Biochemist: A tyrosine on a helix of the Lactococcus bacteriocin immunity protein marks the site this nanobody is modelled against.

The target reads: MVKKASEAEILEELYDLILSKTLNSKEREVLVQSKNNLEKGNYTPKVINDLQHSLAPLARKQELSSEVMRFYLQLSQQFIERGQRGSWLSL

The starting nanobody reads: EVQLVESGGGLVQPGRSLTLSCAASGFTVSLNIVGWYRQAPGKQRELVAAIDGGHTHYADSVKGRFTISRDNAKNSIYLQMNSLRPEDTALYYCAAFLDDSGFNYWGQGTQVTVSS

The two are predicted to dock like this:
């Protein structure tokens, strides 16, 4: 069974992370923009892909808080699984 | 100075209703991301509900029973809690993220105890 995080689950995590006191401004800006894009109805797979690509450089520089790093790794697990199967297999 | 002051907590029986209030000062609630958290003894703090502009979000455990709202004239946010259950027993916190300052703020909390 293929398991994907739903838009609602992602929104809940985004709200929880944004309201957290420990975020730096770079990671917070990325999360707020992603939350806003989901809420205005943008295409969810695109928003999540952009979120991953925005967080990736911060993760490599070790600039993500512990909570956002865990979130990023969860998203990256989904991306790694999709990439290993190729795009047509993710149908 | 930014302040968040919760009120309205108490002891109630299962199935009853309770309304929590959070009076905010030092910022405008309608222009910022605000929400409610709760923490039960021995558990991690969890998001209950959030509001930003015209959008609301609820944790699955309270969806359909709890309603977040705000009163812009009183600069306050509310949590209407219906059909209360013993598992809703917790210390409830009001929280805000202020985009202008980049800081998060928390209230001191108000205790809700649901017990027969």
């Amino acid at each position: 069974m293929v398991k994907k995080a739903s838009e609602a689950e992602i929104l809940e995590e985004l709200y929880d992370l944004i309201l957290s006191k420990t975020l730096n401004s770079k990671e917070r800006e990325v999360l707020v923009q992603s939350k806003n894009n989901l809420e205005k109805g943008n295409y969810t797979p695109k928003v999540i892909n952009d979120l991953q690509h925005s967080l990736a450089p911060l993760a490599r520089k070790q600039e993500l808080s512990s909570e956002v790093m865990r979130f990023y790794l969860q998203l990256s697990q989904q991306f790694i699984e999709r990439g290993q199967r190729g795009s047509w297999l993710s149908l | 100075e930014v302040q968040l002051v919760e009120s309205g907590g108490g002891l109630v029986q299962p199935g009853r209703s309770l309304t929590l209030s959070c009076a905010a000062s030092g910022f405008t609630v309608s222009l910022n991301i605000v929400g409610w958290y709760r923490q039960a003894p021995g558990k991690q703090r969890e998001l209950v509900a959030a509001i930003d502009g015209g959008h609301t979000h609820y944790a699955d455990s309270v969806k359909g029973r709890f309603t977040i709202s705000r009163d812009n004239a009183k600069n306050s946010i509310y949590l209407q809690m219906n059909s209360l259950r013993p598992e809703d027993t917790a210390l409830y916190y009001c929280a805000a993220f202020l985009d202008d300052s980049g800081f998060n703020y928390w209230g001191q909390g108000t205790q809700v105890t649901v017990s027969s």

How do they meet?

Structural biologist: That tyrosine is target Y15, and the binder's I33, L47, A50, D52 and H57 gather around it. Numbering runs sequentially along each chain, with no antibody scheme. All structures and binding outcomes here are computed, not measured. Each step is compared with the incumbent, the best design so far.

Biochemist: In the binder, L31 in CDR1 has no steady contact, while H55 in CDR2 rests against target E39. Will the replacements L31T and H55S let it engage more strongly?

Structural biologist: No, about as strongly, by prediction, so the start remains the incumbent. S55 still meets target E39 and T31 makes no lasting contact, suggesting neither position needs its larger side chain.

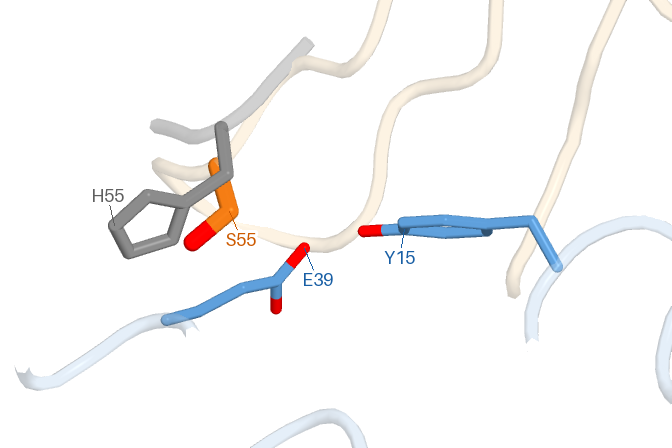
H55S near target Y15 and E39, with the old side chain gray, the new one orange and target residues blue. Dashes in these pictures mark polar contacts in a single prediction; the description keeps to bonds found in a majority of the models.

Biochemist: G102 in CDR3 grazes target R28. Does G102E weaken or strengthen the association?

Structural biologist: It weakens the predicted association greatly, and no reliable pose emerges. An acid near arginine sounds attractive, but the loop may need glycine's small size or backbone freedom.

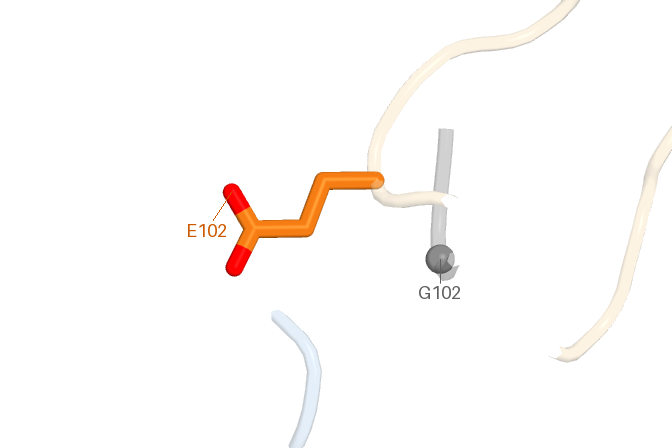
G102E, with no target residue close enough to draw.

Biochemist: In CDR2, A50 and D52 lie against target Y15, and D52 forms a salt bridge with target K35, though it also sits near the acidic E39. Are A50T and D52R likely to reinforce the interaction?

Structural biologist: No, they are predicted to undermine it severely, leaving no trustworthy pose. Arginine would face a like-charged lysine, and threonine may crowd the tyrosine. Either could be responsible.

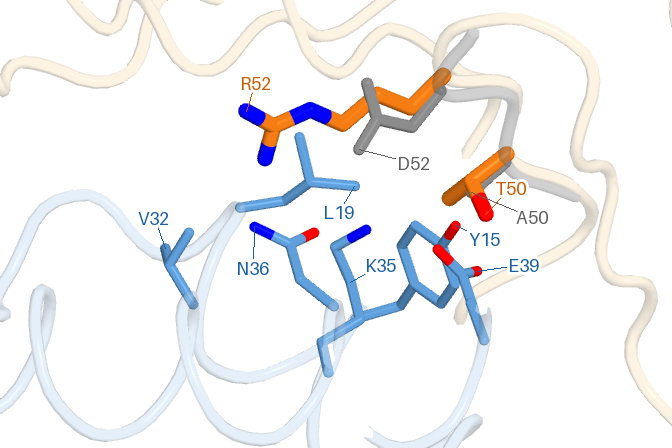
A50T and D52R laid onto the incumbent's pose, near target Y15, K35 and E39.

Biochemist: H57 in CDR2 nestles against target L11, E12 and Y15. Any binding penalty from H57T?

Structural biologist: Yes, a large predicted penalty, and the binder cannot be placed with confidence. Threonine is probably too short to cover the helix surface that the ring spans.

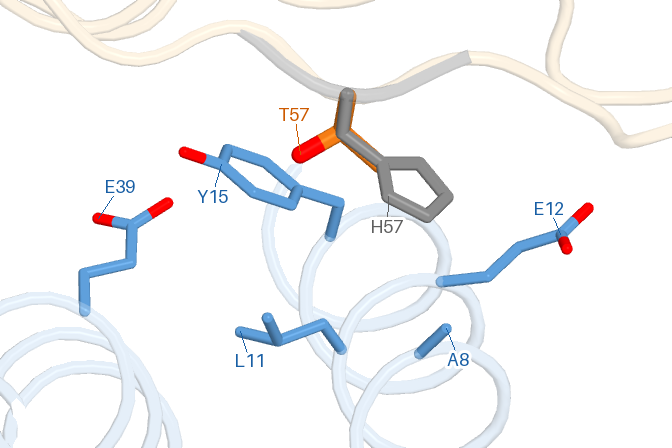
H57T laid onto the incumbent's pose, near target L11, E12 and Y15.

Biochemist: V34 in CDR1 makes no consistent target contact. Will V34M make the binder engage more strongly?

Structural biologist: Yes, more strongly in the model, and this becomes the incumbent. M34 just brushes target L19. So faint a contact explains little; methionine may instead improve packing beneath the binding loops.

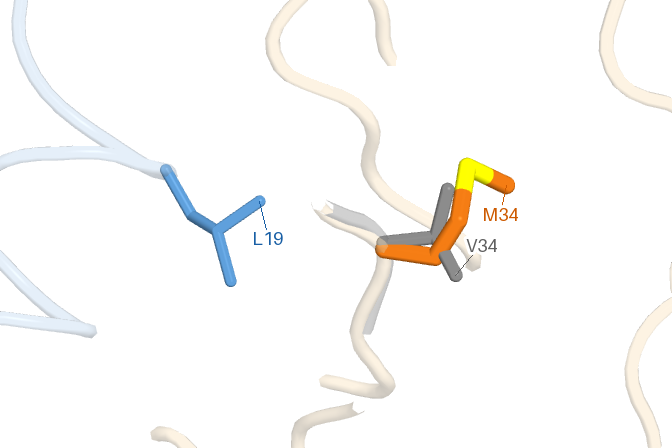
V34M beside target L19.

Biochemist: Neither L31 in CDR1 nor D99 in CDR3 holds a steady contact. Does L31T with D99L weaken or strengthen the association?

Structural biologist: It strengthens the computed association, and both are carried forward. T31 still has no regular partner, while L99 lightly touches target V32. Leucine plausibly suits that nonpolar neighbour better than aspartate does, but neither replacement is tested alone.

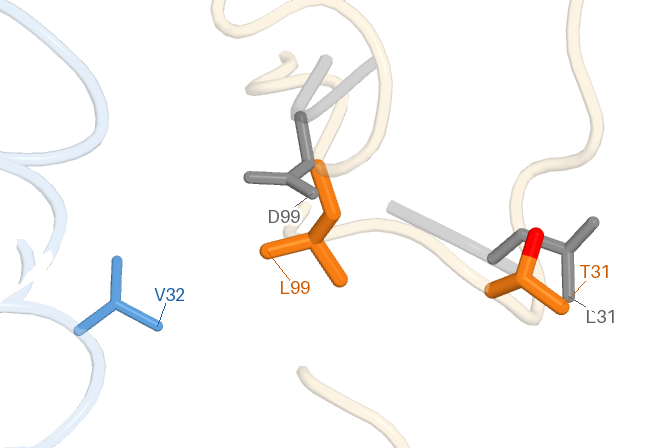
D99L and L31T, shown with target V32.

Biochemist: Binder A50 sits against target Y15, and H57 against target L11, E12 and Y15. Are A50Q and H57R likely to reinforce the interaction?

Structural biologist: No, the prediction has it badly undermined, with no dependable pose. Longer polar side chains may not fit around the tyrosine, though their separate effects are unknown.

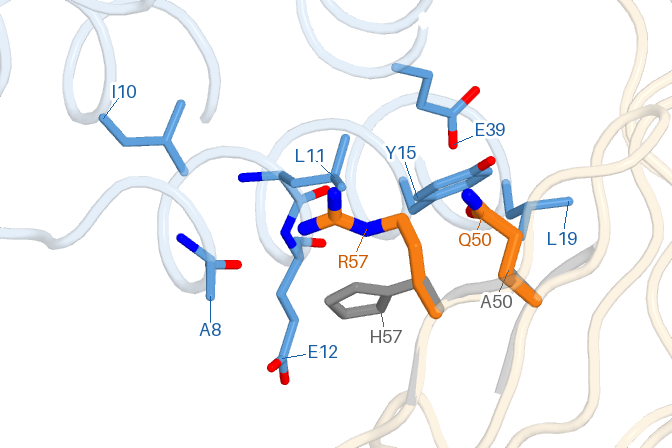
A50Q and H57R laid onto the incumbent's pose, near target L11, E12 and Y15.

Biochemist: A96, at the base of CDR3, only skims target L19. Any binding penalty from A96I?

Structural biologist: Yes, a heavy one is predicted. I96 still only skims L19. Binder H57 gains contact with target A8 and binder N104 with target K21, while framework Y37 loses its packing against target S20. The bulky, branched side chain may shift how the binder sits, so new contacts need not mean a better fit.

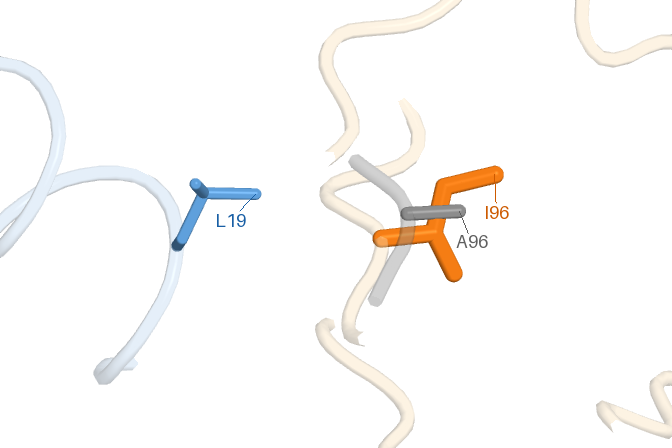
A96I beside target L19.

Biochemist: F103 in CDR3 has no stable contact with the target. Will F103D let the binder engage more strongly?

Structural biologist: Yes, more strongly by prediction, making this the new incumbent. D103 has no stable contact either, so the contacts don't explain the gain.

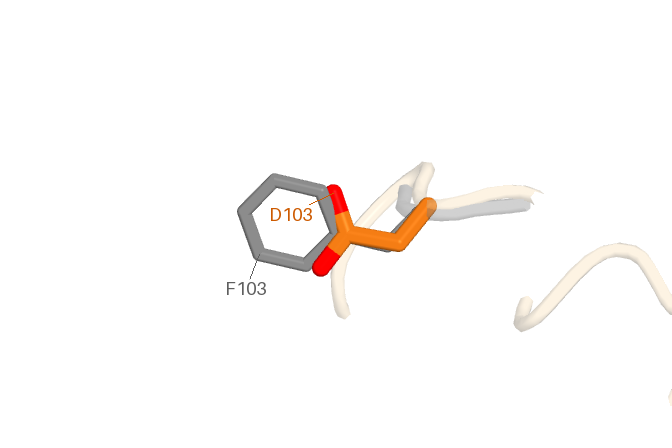
F103D, with no target residue near enough to show.

Biochemist: In the incumbent, N104 in CDR3 hydrogen-bonds to the backbone of target I18 and L19. Does N104L weaken or strengthen the association?

Structural biologist: It weakens the modelled association sharply, and no convincing pose remains. Leucine is similar in size but lacks the amide, which probably anchors the loop to exposed backbone at the end of the target helix.

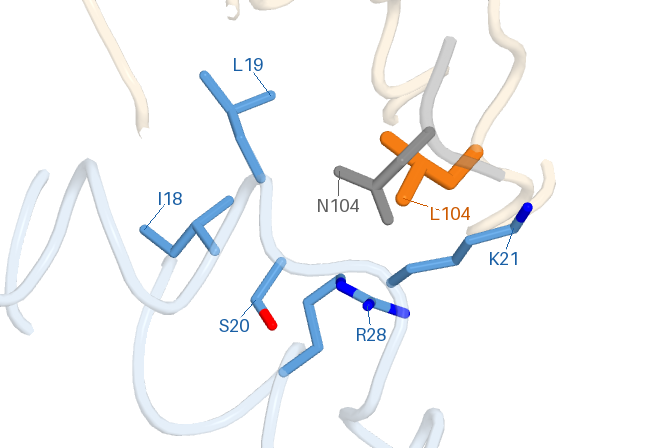
N104L near target I18, L19, S20, K21 and R28.

Biochemist: Binder M34 brushes target L19, and S101 in CDR3 grazes target R28. Is the interaction likely to be reinforced by M34I with S101Y?

Structural biologist: No, it is expected to be undermined. I34 keeps the faint touch on L19, while Y101 finds no steady partner. Position 34 may prefer unbranched methionine to valine or isoleucine, but the tyrosine could equally be the cause.

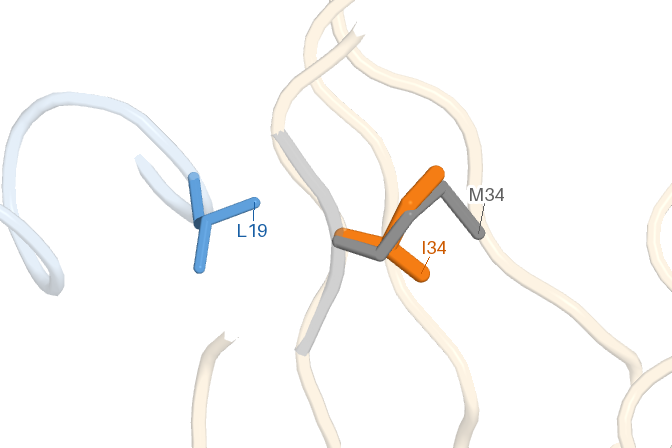
M34I beside target L19.

Biochemist: G35 in CDR1 makes glancing contact with target L19. Any binding penalty from G35F?

Structural biologist: Yes, a steep computed penalty, with no reliable placement of the binder. Glycine likely leaves room for the target's leucine, and a phenyl ring would fill that space.

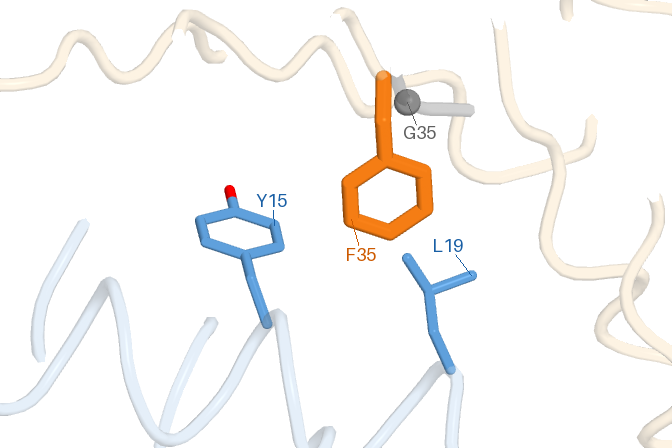
G35F near target Y15 and L19.

Biochemist: Back at binder H57, which lies across target L11, E12 and Y15, will H57M give stronger engagement?

Structural biologist: No, far weaker is predicted, and the pose is uncertain. Methionine has the reach that threonine lacks, so length alone seems insufficient. Histidine's flat, polar ring is probably what suits this surface.

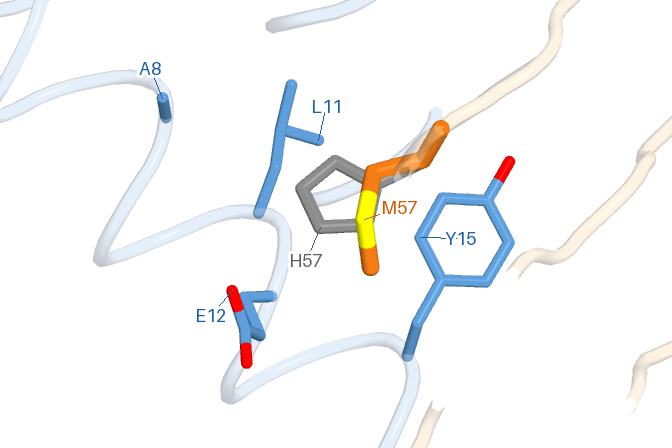
H57M laid onto the incumbent's pose, near target A8, L11, E12 and Y15.

Biochemist: In CDR3, A95 scarcely reaches target L19, and N104 bonds to the backbone of target I18 and L19. Does A95S with N104F weaken or strengthen the association?

Structural biologist: It weakens it greatly in the prediction, leaving no credible pose. Phenylalanine, like leucine, cannot make the amide's hydrogen bonds. That could account for the loss, although A95S may contribute.

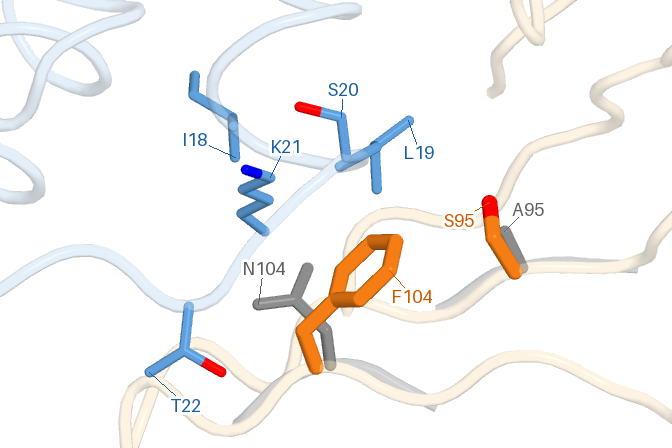
N104F and A95S near target I18, L19, S20 and K21.

Biochemist: Binder L99 lightly touches target V32. Is L99Y likely to reinforce the interaction?

Structural biologist: Yes, reinforcement is predicted, and this variant takes over as incumbent. Y99 settles against V32, and I33 in CDR1 gains contact with target K35. The longer, flat side chain seems to cover a patch that leucine only just reaches.

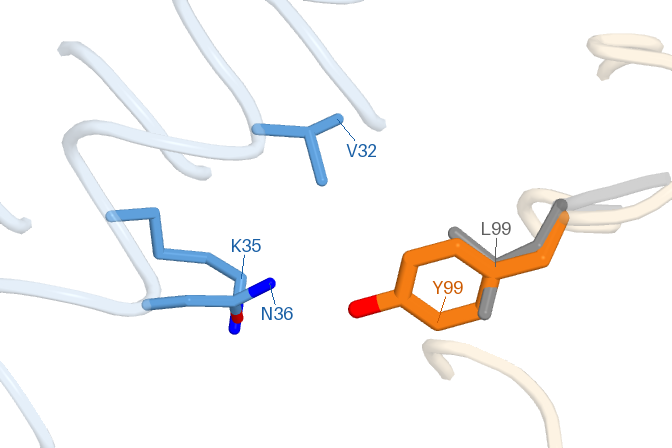
L99Y near target V32, K35 and N36.

Biochemist: Binder G102 still grazes target R28. Any binding penalty from G102R?

Structural biologist: Yes, a predicted penalty, so the incumbent stays. R102 lies against R28, and framework L47 picks up contact with target D16. Like charges may repel, but glutamate also loses here, so a need for glycine's compactness or flexibility better fits both results.

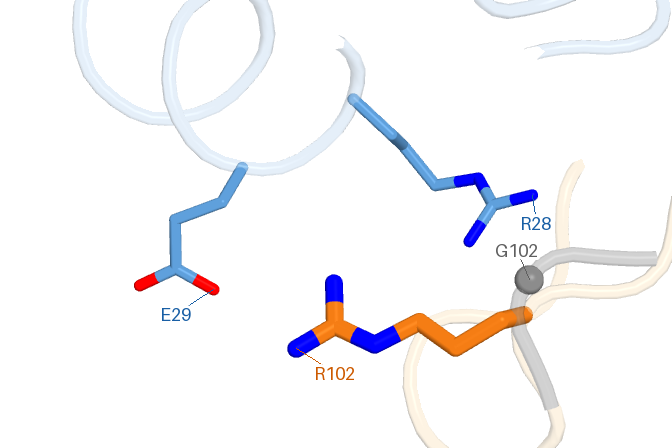
G102R near target R28 and E29.

Biochemist: Which design ranks highest overall?

Structural biologist: The one carrying L31T, V34M, D99Y and F103D. It is predicted to bind far better than the start, and its interface is modelled with confidence.

Its sequence is: EVQLVESGGGLVQPGRSLTLSCAASGFTVSTNIMGWYRQAPGKQRELVAAIDGGHTHYADSVKGRFTISRDNAKNSIYLQMNSLRPEDTALYYCAAFLYDSGDNYWGQGTQVTVSS

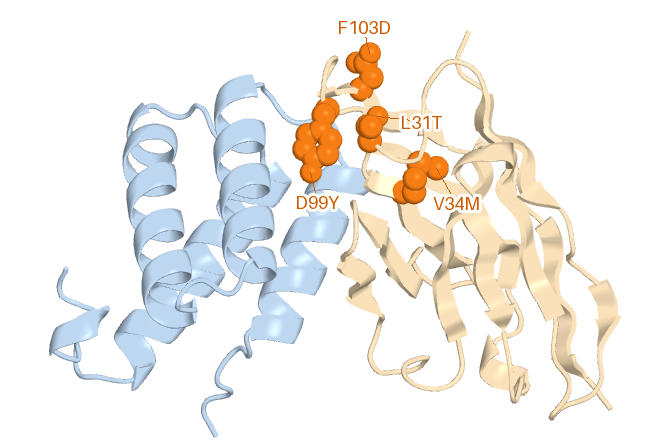
The whole final complex, with the target pale blue, the binder pale orange and side chains that differ from the start as orange spheres.

Biochemist: So what does this target want from a binder?

Structural biologist: The predictions favor a close fit around target Y15 and L19. On the binder, that means a histidine ring at 57, nonpolar I33, L47 and A50 against the tyrosine, and small G35 and A96 beside the leucine. They also favor asparagine at 104, whose amide can bond to the target backbone, and tyrosine at 99, joining binder F97 over target V32. Methionine at 34 and aspartate at 103 help for reasons the contacts leave open.

The modelled interface also keeps hydrogen bonds from binder Y37 to target D16 and the salt bridge from binder D52 to target K35, though no step isolates either. The predictions argue against adding bulk at binder positions 35 or 96, giving up the ring at 57, making 104 hydrophobic, or trading G102 for a side chain of either charge.